Reshaping an antibody against an XRE family regulator

A lysine projects from a helix of the target, an XRE family transcriptional regulator from Bacteroidales, and in the starting antibody Fv it met two aspartates, a tyrosine and an isoleucine. All structures and outcomes here are computed predictions, with no laboratory measurement behind them.

Target: MHIGRHIRKVLDMQGMPVAVFARKLHTVRVNAYDIFERRSIDTELLCRISQILNYNFFHDLSEDFTEKQNASLNRKF

Starting Fv: VH: QVQLQESGPGLVKPSETLSLTCTVSGGSSFDSNYFWTWIRQSPGKGLEWIGHIFQGEKTSYNPSLKSRLTISIDTSKTQFSLKLSSVTAADTAIYYCVRMYILASSGIWGQGTMVTVSS VL: DIQMTQSPSSLSASVGDRVTITCQASQDIRNYLNWYQQKPGKAPKLLIYDASNLKTGVPSRFSGSGSGTDFTFTISSLQPEDIATYFCQHDYGRYVAFGGGTKVEIK

Backbone model:
């Protein structure tokens, strides 16, 4: 999973402007756009982002892990 | 296993309100990560997204239907519903309820229910 | 509103043929485009998500590409069980829309 792109997709689906997201995260728009390009972020930052968007990204990471695990088992058949 | 099933009248008179319910079984909740969605399909127009409800309260509606449309959740009955007012023959379609999940764009679809708008 | 223009509306091909279907969005939708297969009397089934990702369990003869406004769906070698109608769908932003569909038949 590309976590930054996933965060951006959730932001877009909720209709939150990037400027509002950056303000809630106590950062600037440039850093918010940089976050959207990251393949990984630290769990403390992900907790803050999850709270801002009221969306549990840890659930999605768990589901992505399970999906990849199932795909690997199917191939090894 | 999570399953979705549409229910409601198959025939609705013009100008009245189309009312459908989707019953969700198999242990799913209406929590923050699912988009509880209505989609319809007509012979002349193909697939049309009607709208969804997210996080139990945030609705997004197809702009062409927005003025006539309500989507709501009943957590106690594990149901979500569609109400479309002032229907015409153009609202005749198969109506699907879908639990959409953003990750891997996965969805659980109901079987669909045919609704005919006719006198 | 973002509109999806899907081409062709129908096609007929032989088993083993390469089949190509296109979708064009009326504005930039990044890679937020999905491809569905629908067989008669059934609900649509997701094949490809986010333009190019194959859903788990979908045969590798199906593929997708593109970003921005122009997207392509390909069946590398058409099989008899691939007779269906195929739809593109975007989920960019607050709204969702489907393409008009492509009916695929065997000659």
């Amino acid at each position: 999973m590309h976590i930054g792109r996933h965060i951006r997709k959730v932001l877009d689906m909720q209709g939150m402007p990037v400027a509002v997201f950056a303000r809630k995260l106590h950062t600037v728009r440039v850093n918010a756009y940089d976050i959207f390009e990251r393949r990984s972020i630290d769990t403390e930052l992900l907790c803050r982002i999850s709270q801002i968007l009221n969306y549990n990204f840890f659930h999605d990471l768990s589901e992505d892990f399970t999906e990849k695990q199932n795909a690997s088992l199917n191939r090894k058949f | 296993q999570v399953q979705l099933q549409e229910s409601g009248p198959g025939l609705v008179k013009p100008s009245e309100t189309l009312s459908l319910t989707c019953t969700v079984s198999g242990g799913s909740s209406f929590d923050s990560n699912y988009f509880w969605t209505w989609i319809r399909q007509s012979p002349g127009k193909g697939l049309e997204w009607i709208g969804h409800i997210f996080q139990g309260e945030k609705t997004s509606y197809n702009p062409s239907l927005k003025s006539r449309l309500t989507i709501s959740i009943d957590t106690s009955k594990t149901q979500f519903s569609l109400k479309l007012s002032s229907v015409t023959a153009a609202d005749t379609a198969i109506y699907y309820c879908v639990r959409m999940y953003i990750l891997a764009s996965s969805g659980i679809w109901g079987q669909g229910t045919m609704v005919t708008v006719s006198s | 509103d973002i509109q999806m223009t899907q081409s062709p509306s129908s096609l007929s091909a032989s088993v083993g043929d390469r089949v190509t279907i296109t979708c064009q969005a009326s504005q930039d939708i990044r890679n937020y485009l999905n491809w569905y297969q629908q067989k008669p009397g059934k609900a649509p089934k997701l094949l490809i998500y986010d333009a190019s990702n194959l859903k788990t369990g979908v045969p590798s003869r199906f593929s997708g590409s593109g970003s921005g406004t122009d997207f392509t769906f390909t069946i590398s070698s058409l099989q008899p069980e691939d007779i269906a109608t195929y739809f593109c769908q975007h989920d960019y932003g607050r709204y969702v829309a489907f393409g008009g569909g492509t009916k695929v038949e065997i000659k």

That lysine is K9. Target residues carry no prefix, while H: and L: mark the antibody's heavy and light chains, each numbered sequentially.

The first variant was H:F35M/H:F54Y/H:L103H. H:F35 had packed on M13, H:F54 on Q14 and Y55, and H:L103 on M1, D60, E63 and D64. It was predicted to roughly match the running best, so the starting design stayed. The methionine kept M13, the tyrosine lost steady contact, and the histidine met H6 and K9, hydrogen-bonding to H6. Gains and losses may have cancelled.

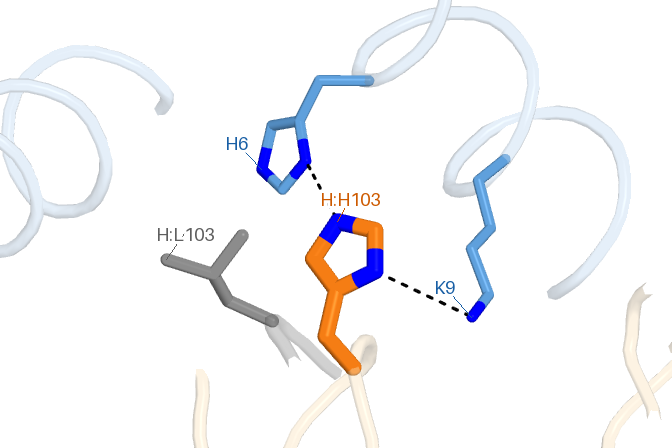
H:L103H near H6 and K9, with the old binder laid onto the new pose, the old side chain gray, the new orange and the target blue. Here and below, any dashes link polar atoms that lie close in one sampled model; only those that persist from model to model count as bonds in the text.

In H:N33Y/H:Q55Y/H:Y101F, all three original residues had made hydrogen bonds: H:N33 to H59, D60 and the N56 backbone, H:Q55 to the N54 backbone, and H:Y101 to H59 and D60. This was a large predicted regression. No reliable pose emerged, perhaps because so much of one polar network changed together.

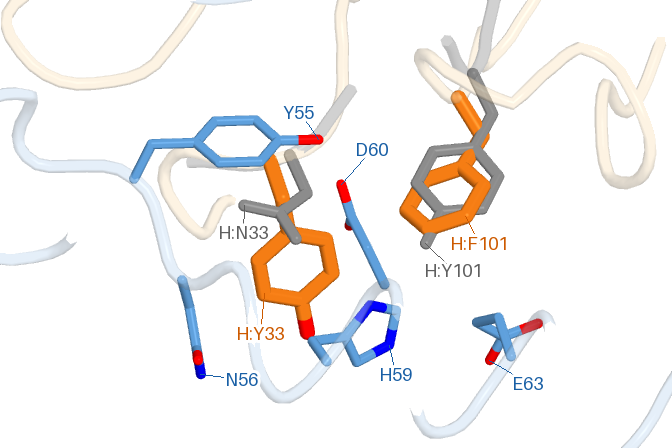
H:N33Y/H:Y101F with Y55, N56, H59, D60 and E63.

H:F54L/L:T56S/L:G93I replaced a ring on Q14 and Y55, a threonine hydrogen-bonded to E67, and a glycine grazing D12 and M13. The modelled outcome for target engagement was a heavy loss. The complex could not be placed with confidence, leaving the cause open.

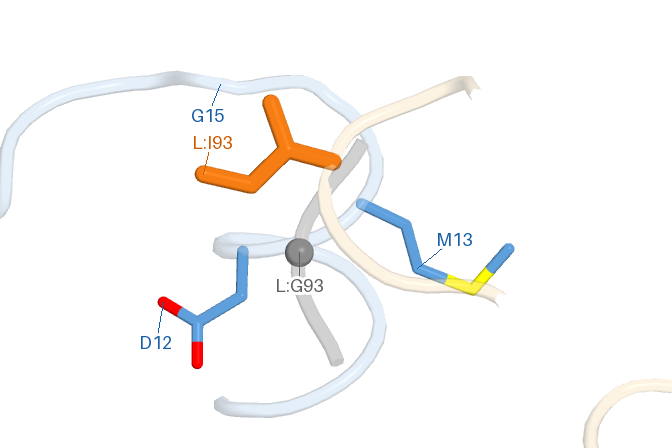
L:G93I with D12, M13 and G15.

Consider H:N33G/H:I102L/L:Y32N. Besides its hydrogen bonds, H:N33 had rested on Y55; H:I102 had covered H6, K9, V10 and M13, and L:Y32 had lain against K9. The swaps were predicted to hurt binding. Glycine only brushed Y55, asparagine only brushed K9, and leucine kept K9 and M13. New light-chain bonds to E67 apparently could not compensate.

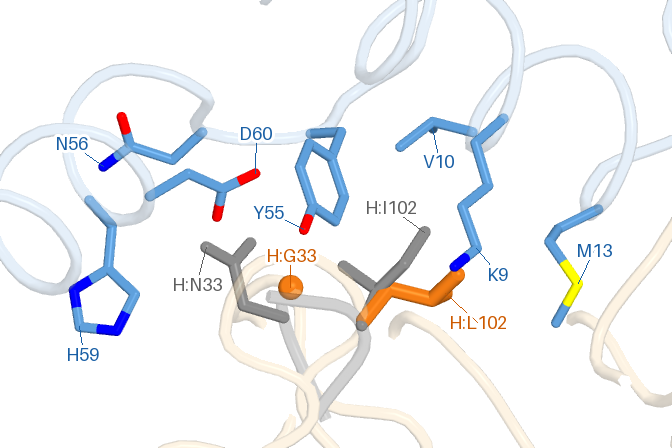
H:I102L/H:N33G with K9, V10, M13, Y55, N56 and D60.

H:I102L/H:S106E/L:G93N changed that same isoleucine, a serine without steady contact, and the glycine beside D12 and M13. It outperformed the running best in the prediction and replaced it. H:L102 packed on K9, V10 and M13 and hydrogen-bonded to K9 through its backbone, while L:N93 bonded to D12 backbone to backbone. H:E106 found no steady partner. Added hydrogen bonds, including H:Y34 to H59, plausibly outweighed a lost salt bridge between L:D91 and K9.

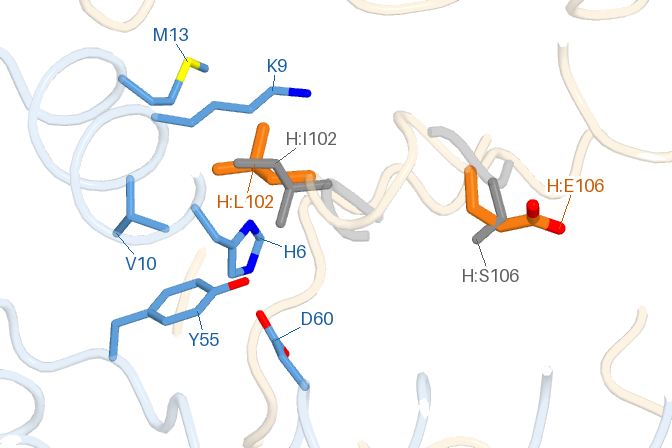
H:I102L/H:S106E with H6, K9, V10 and M13.

On this new background came H:N33A/H:S105D/L:Y32W. H:N33 had bonded to N56 and D60, H:S105 to K9, and L:Y32 to D12. Predicted binding regressed sharply. There was no dependable pose, though alanine cannot make asparagine's side-chain bonds and tryptophan lacks tyrosine's hydroxyl.

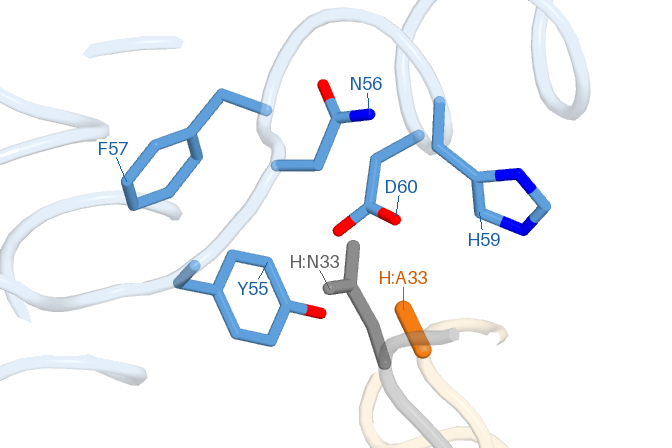
H:N33A, laid onto the earlier design's pose, with Y55, N56, H59 and D60.

H:N33Y/H:L103V/L:D50L altered the same asparagine, a leucine touching H6 and D64, and an aspartate paired with K9. The computed outcome was a large loss. The pose was uncertain, but leucine cannot balance the lysine's charge, which may have contributed.

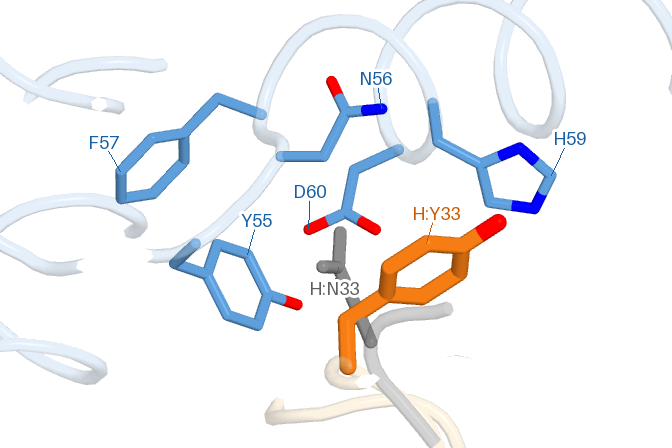
H:N33Y with Y55, N56, H59 and D60.

Take H:N33Q/H:S105T/L:N93R, at positions that had bonded to N56 and D60, to K9, and to the D12 backbone, respectively. It was expected to hurt binding badly. Glutamine retained the asparagine's contacts, but threonine lost K9, arginine merely skimmed D12 and M13, and H:Y34 lost its H59 bond. The damage may therefore have lain outside H:Q33.

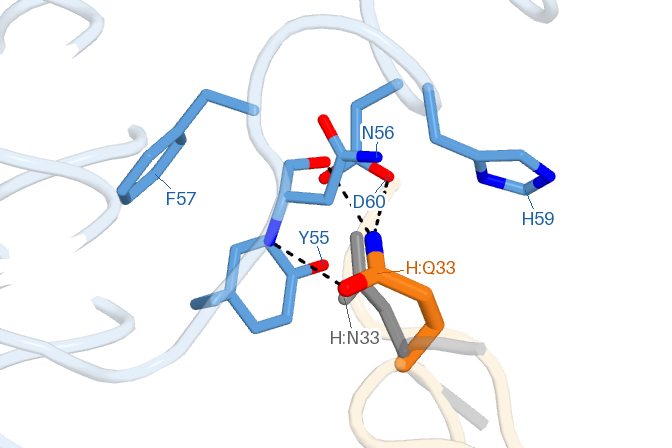
H:N33Q with Y55, N56, H59 and D60.

H:Q55T/H:L102S/L:N93L replaced the glutamine bonded to N54, the leucine over K9, V10 and M13, and the asparagine bonded to D12. It was predicted to underperform the running best by far. No trustworthy pose resulted; a small, polar serine would probably cover that greasy patch poorly.

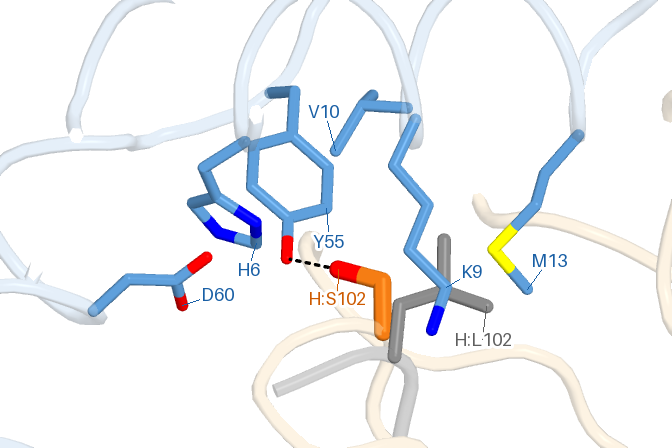
H:L102S with H6, K9, V10 and M13.

In H:F30Y/H:F35Y/L:N31D, only H:F35 had held a steady contact, with M13. The variant was a predicted improvement and became the running best. H:Y35 stayed on M13 and H:Y30 had no steady partner, while L:D31 and L:D50 both gained salt bridges to R5. Acidic groups around that arginine are a likely explanation, although no swap was tested alone.

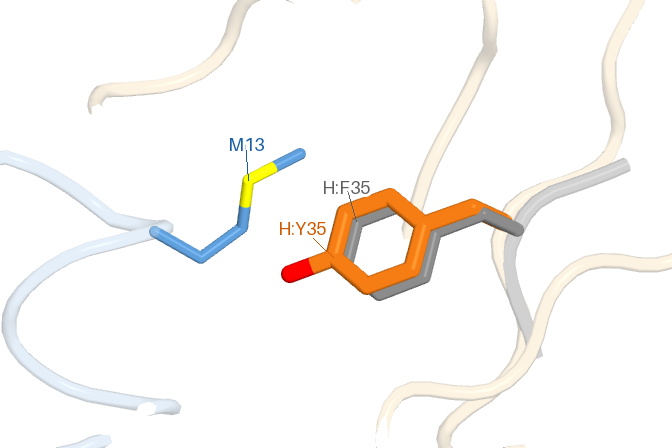
H:F35Y with M13.

H:F54L/L:D91L/L:R94N followed. H:F54 had packed on Y55, L:D91 on M13, and L:R94 on Q14, with a backbone bond to M13. The modelled outcome was a loss. Both light-chain replacements kept those contacts, but H:L54 left Y55 and neighbouring H:Q55 lost its N54 bonds. The ring may have helped to seat that loop.

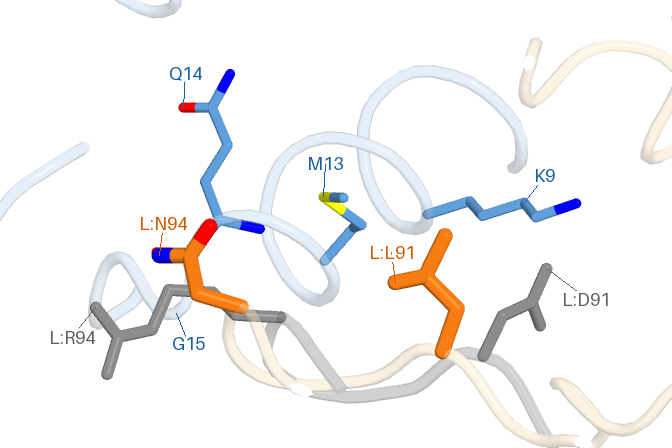
L:R94N/L:D91L with K9, M13, Q14 and G15.

Now consider H:D31W/H:F54L/L:R94N, which changed an aspartate lacking steady contact, the ring on Y55 and the arginine by M13 and Q14. It was predicted to weaken binding greatly. Tryptophan found no partner, L:N94 kept the M13 bond, and leucine only grazed Q14. H:Q55 again let go of N54, but the contacts do not explain the steeper fall.

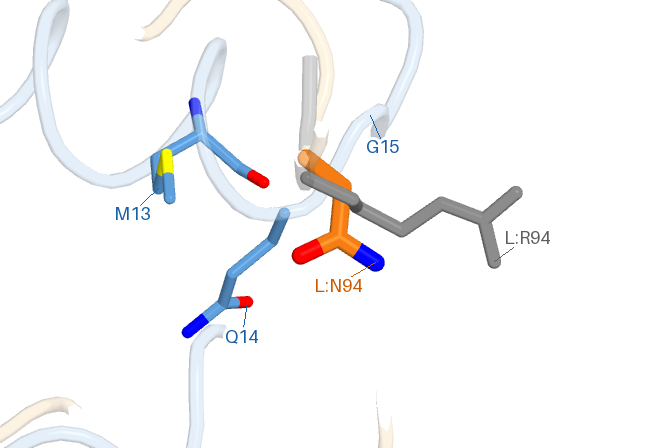
L:R94N with M13, Q14 and G15.

L:D91L/L:R94N/L:Y95R changed three residues around M13, which L:Y95 had only brushed. The prediction roughly matched the running best, which was retained. All three kept their M13 contacts, although L:D50 lost R5. Since the first two swaps were tolerated here, suspicion for their earlier loss falls on H:F54L, without proof.

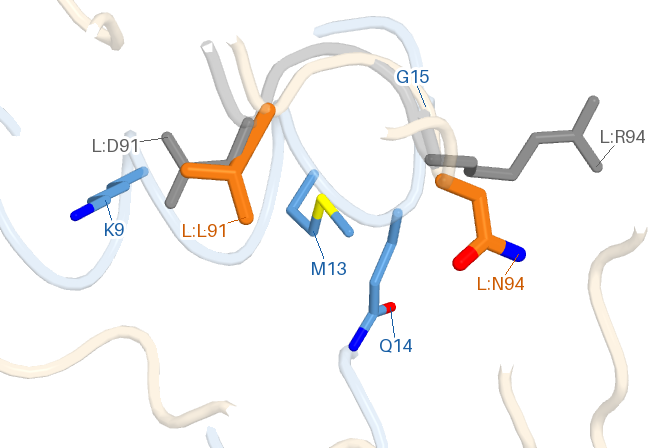
L:R94N/L:D91L with K9, M13, Q14 and G15.

H:L102R/L:D91S/L:R94K replaced the leucine over K9, V10 and M13, along with the two light-chain residues against M13 and Q14. It was a steep computed regression. The light-chain contacts survived, but arginine reached to E67 for a salt bridge. H:L103 took over the vacated patch, leaving M1 and H6, and H:F54 lost Y55. One charge pair seemingly could not pay for that rearrangement.

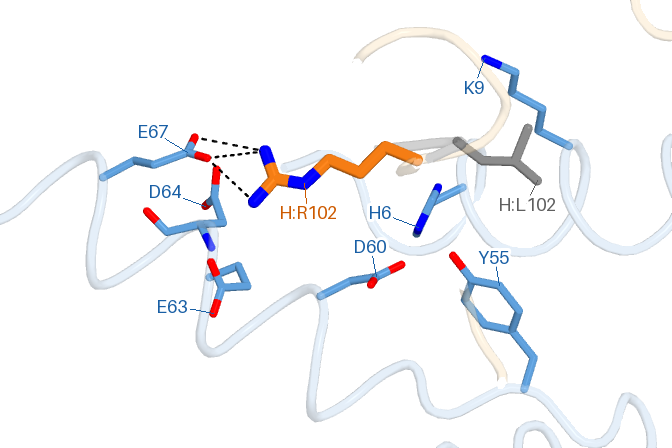
H:L102R with H6, K9, D60, D64 and E67.

In H:N33Y/H:Y101A/L:D50F, the first two residues had bonded to D60, and L:D50 had paired with R5 and K9. The predicted outcome was a major loss. H:Y33 still bonded to D60 but not N56, alanine lost contact, and phenylalanine packed on R5, H6 and K9. Packing probably substituted poorly for the lost polar bonds, even with L:D91 bridging to K9 again.

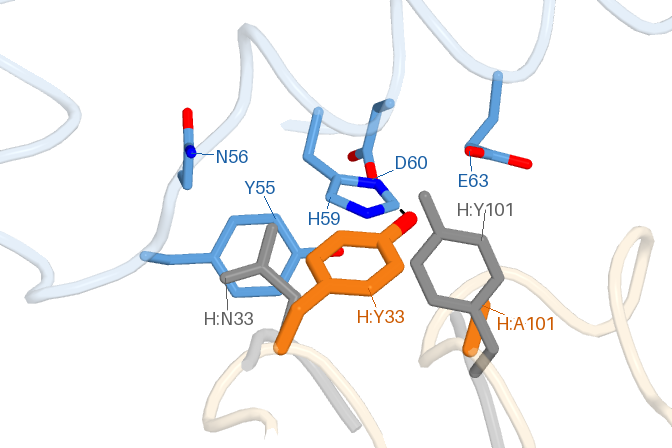
H:N33Y/H:Y101A with Y55, N56, H59, D60 and E63.

Consider H:Y35L/L:D91L/L:R94G, where all three original residues had touched M13. It was expected to hurt binding substantially. Each replacement still reached M13, but Q14 packing disappeared and L:D50 lost R5. Similar losses had been tolerated before, so the contacts leave this unexplained; a missing ring or a floppier loop might matter.

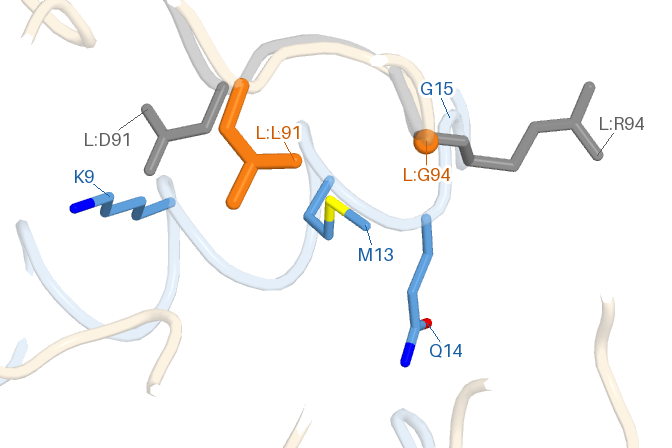
L:R94G/L:D91L with K9, M13, Q14 and G15.

The overall best combined H:I102L/H:S106E/L:G93N with H:F30Y/H:F35Y/L:N31D. It was predicted to bind far better than the start, with a confidently modelled interface.

Final Fv: VH: QVQLQESGPGLVKPSETLSLTCTVSGGSSYDSNYYWTWIRQSPGKGLEWIGHIFQGEKTSYNPSLKSRLTISIDTSKTQFSLKLSSVTAADTAIYYCVRMYLLASEGIWGQGTMVTVSS VL: DIQMTQSPSSLSASVGDRVTITCQASQDIRDYLNWYQQKPGKAPKLLIYDASNLKTGVPSRFSGSGSGTDFTFTISSLQPEDIATYFCQHDYNRYVAFGGGTKVEIK

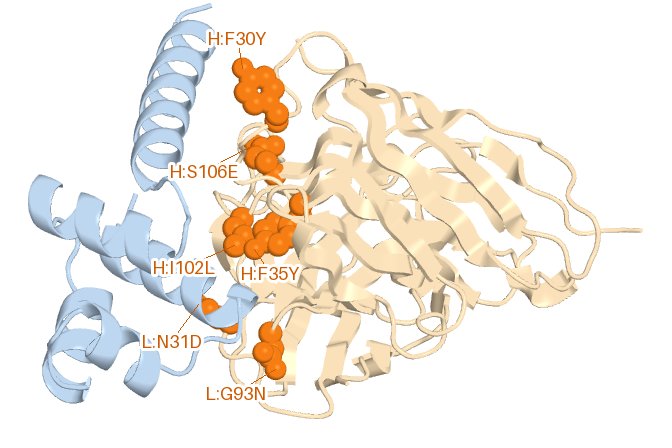
The final complex, with the target pale blue, the binder pale orange and side chains that differ from the start as orange spheres.

Because swaps came in groups, the lessons for single positions remain inferences. Along the helix bearing K9, the predictions favor acidic L:D31 and L:D50 facing R5, with L:D50 and the hydroxyl of H:S105 holding K9. They favor leucine at H:102 over K9, V10 and M13, an aromatic H:Y35 on M13, and L:Y32 against K9 and D12. L:N93 and L:R94 bond to the backbone of D12 and M13, with some side-chain freedom at L:91 and L:94.

Across N54 to D60, the predictions favor hydrogen bonds from H:N33, H:Y34, H:Q55 and H:Y101, with phenylalanine at H:54 against Y55 and H:L103 reaching from M1 to D64. They argue against tiny or bulky residues at H:33, polar or charged ones at H:102, leucine at H:54, and giving up the negative charge at L:50.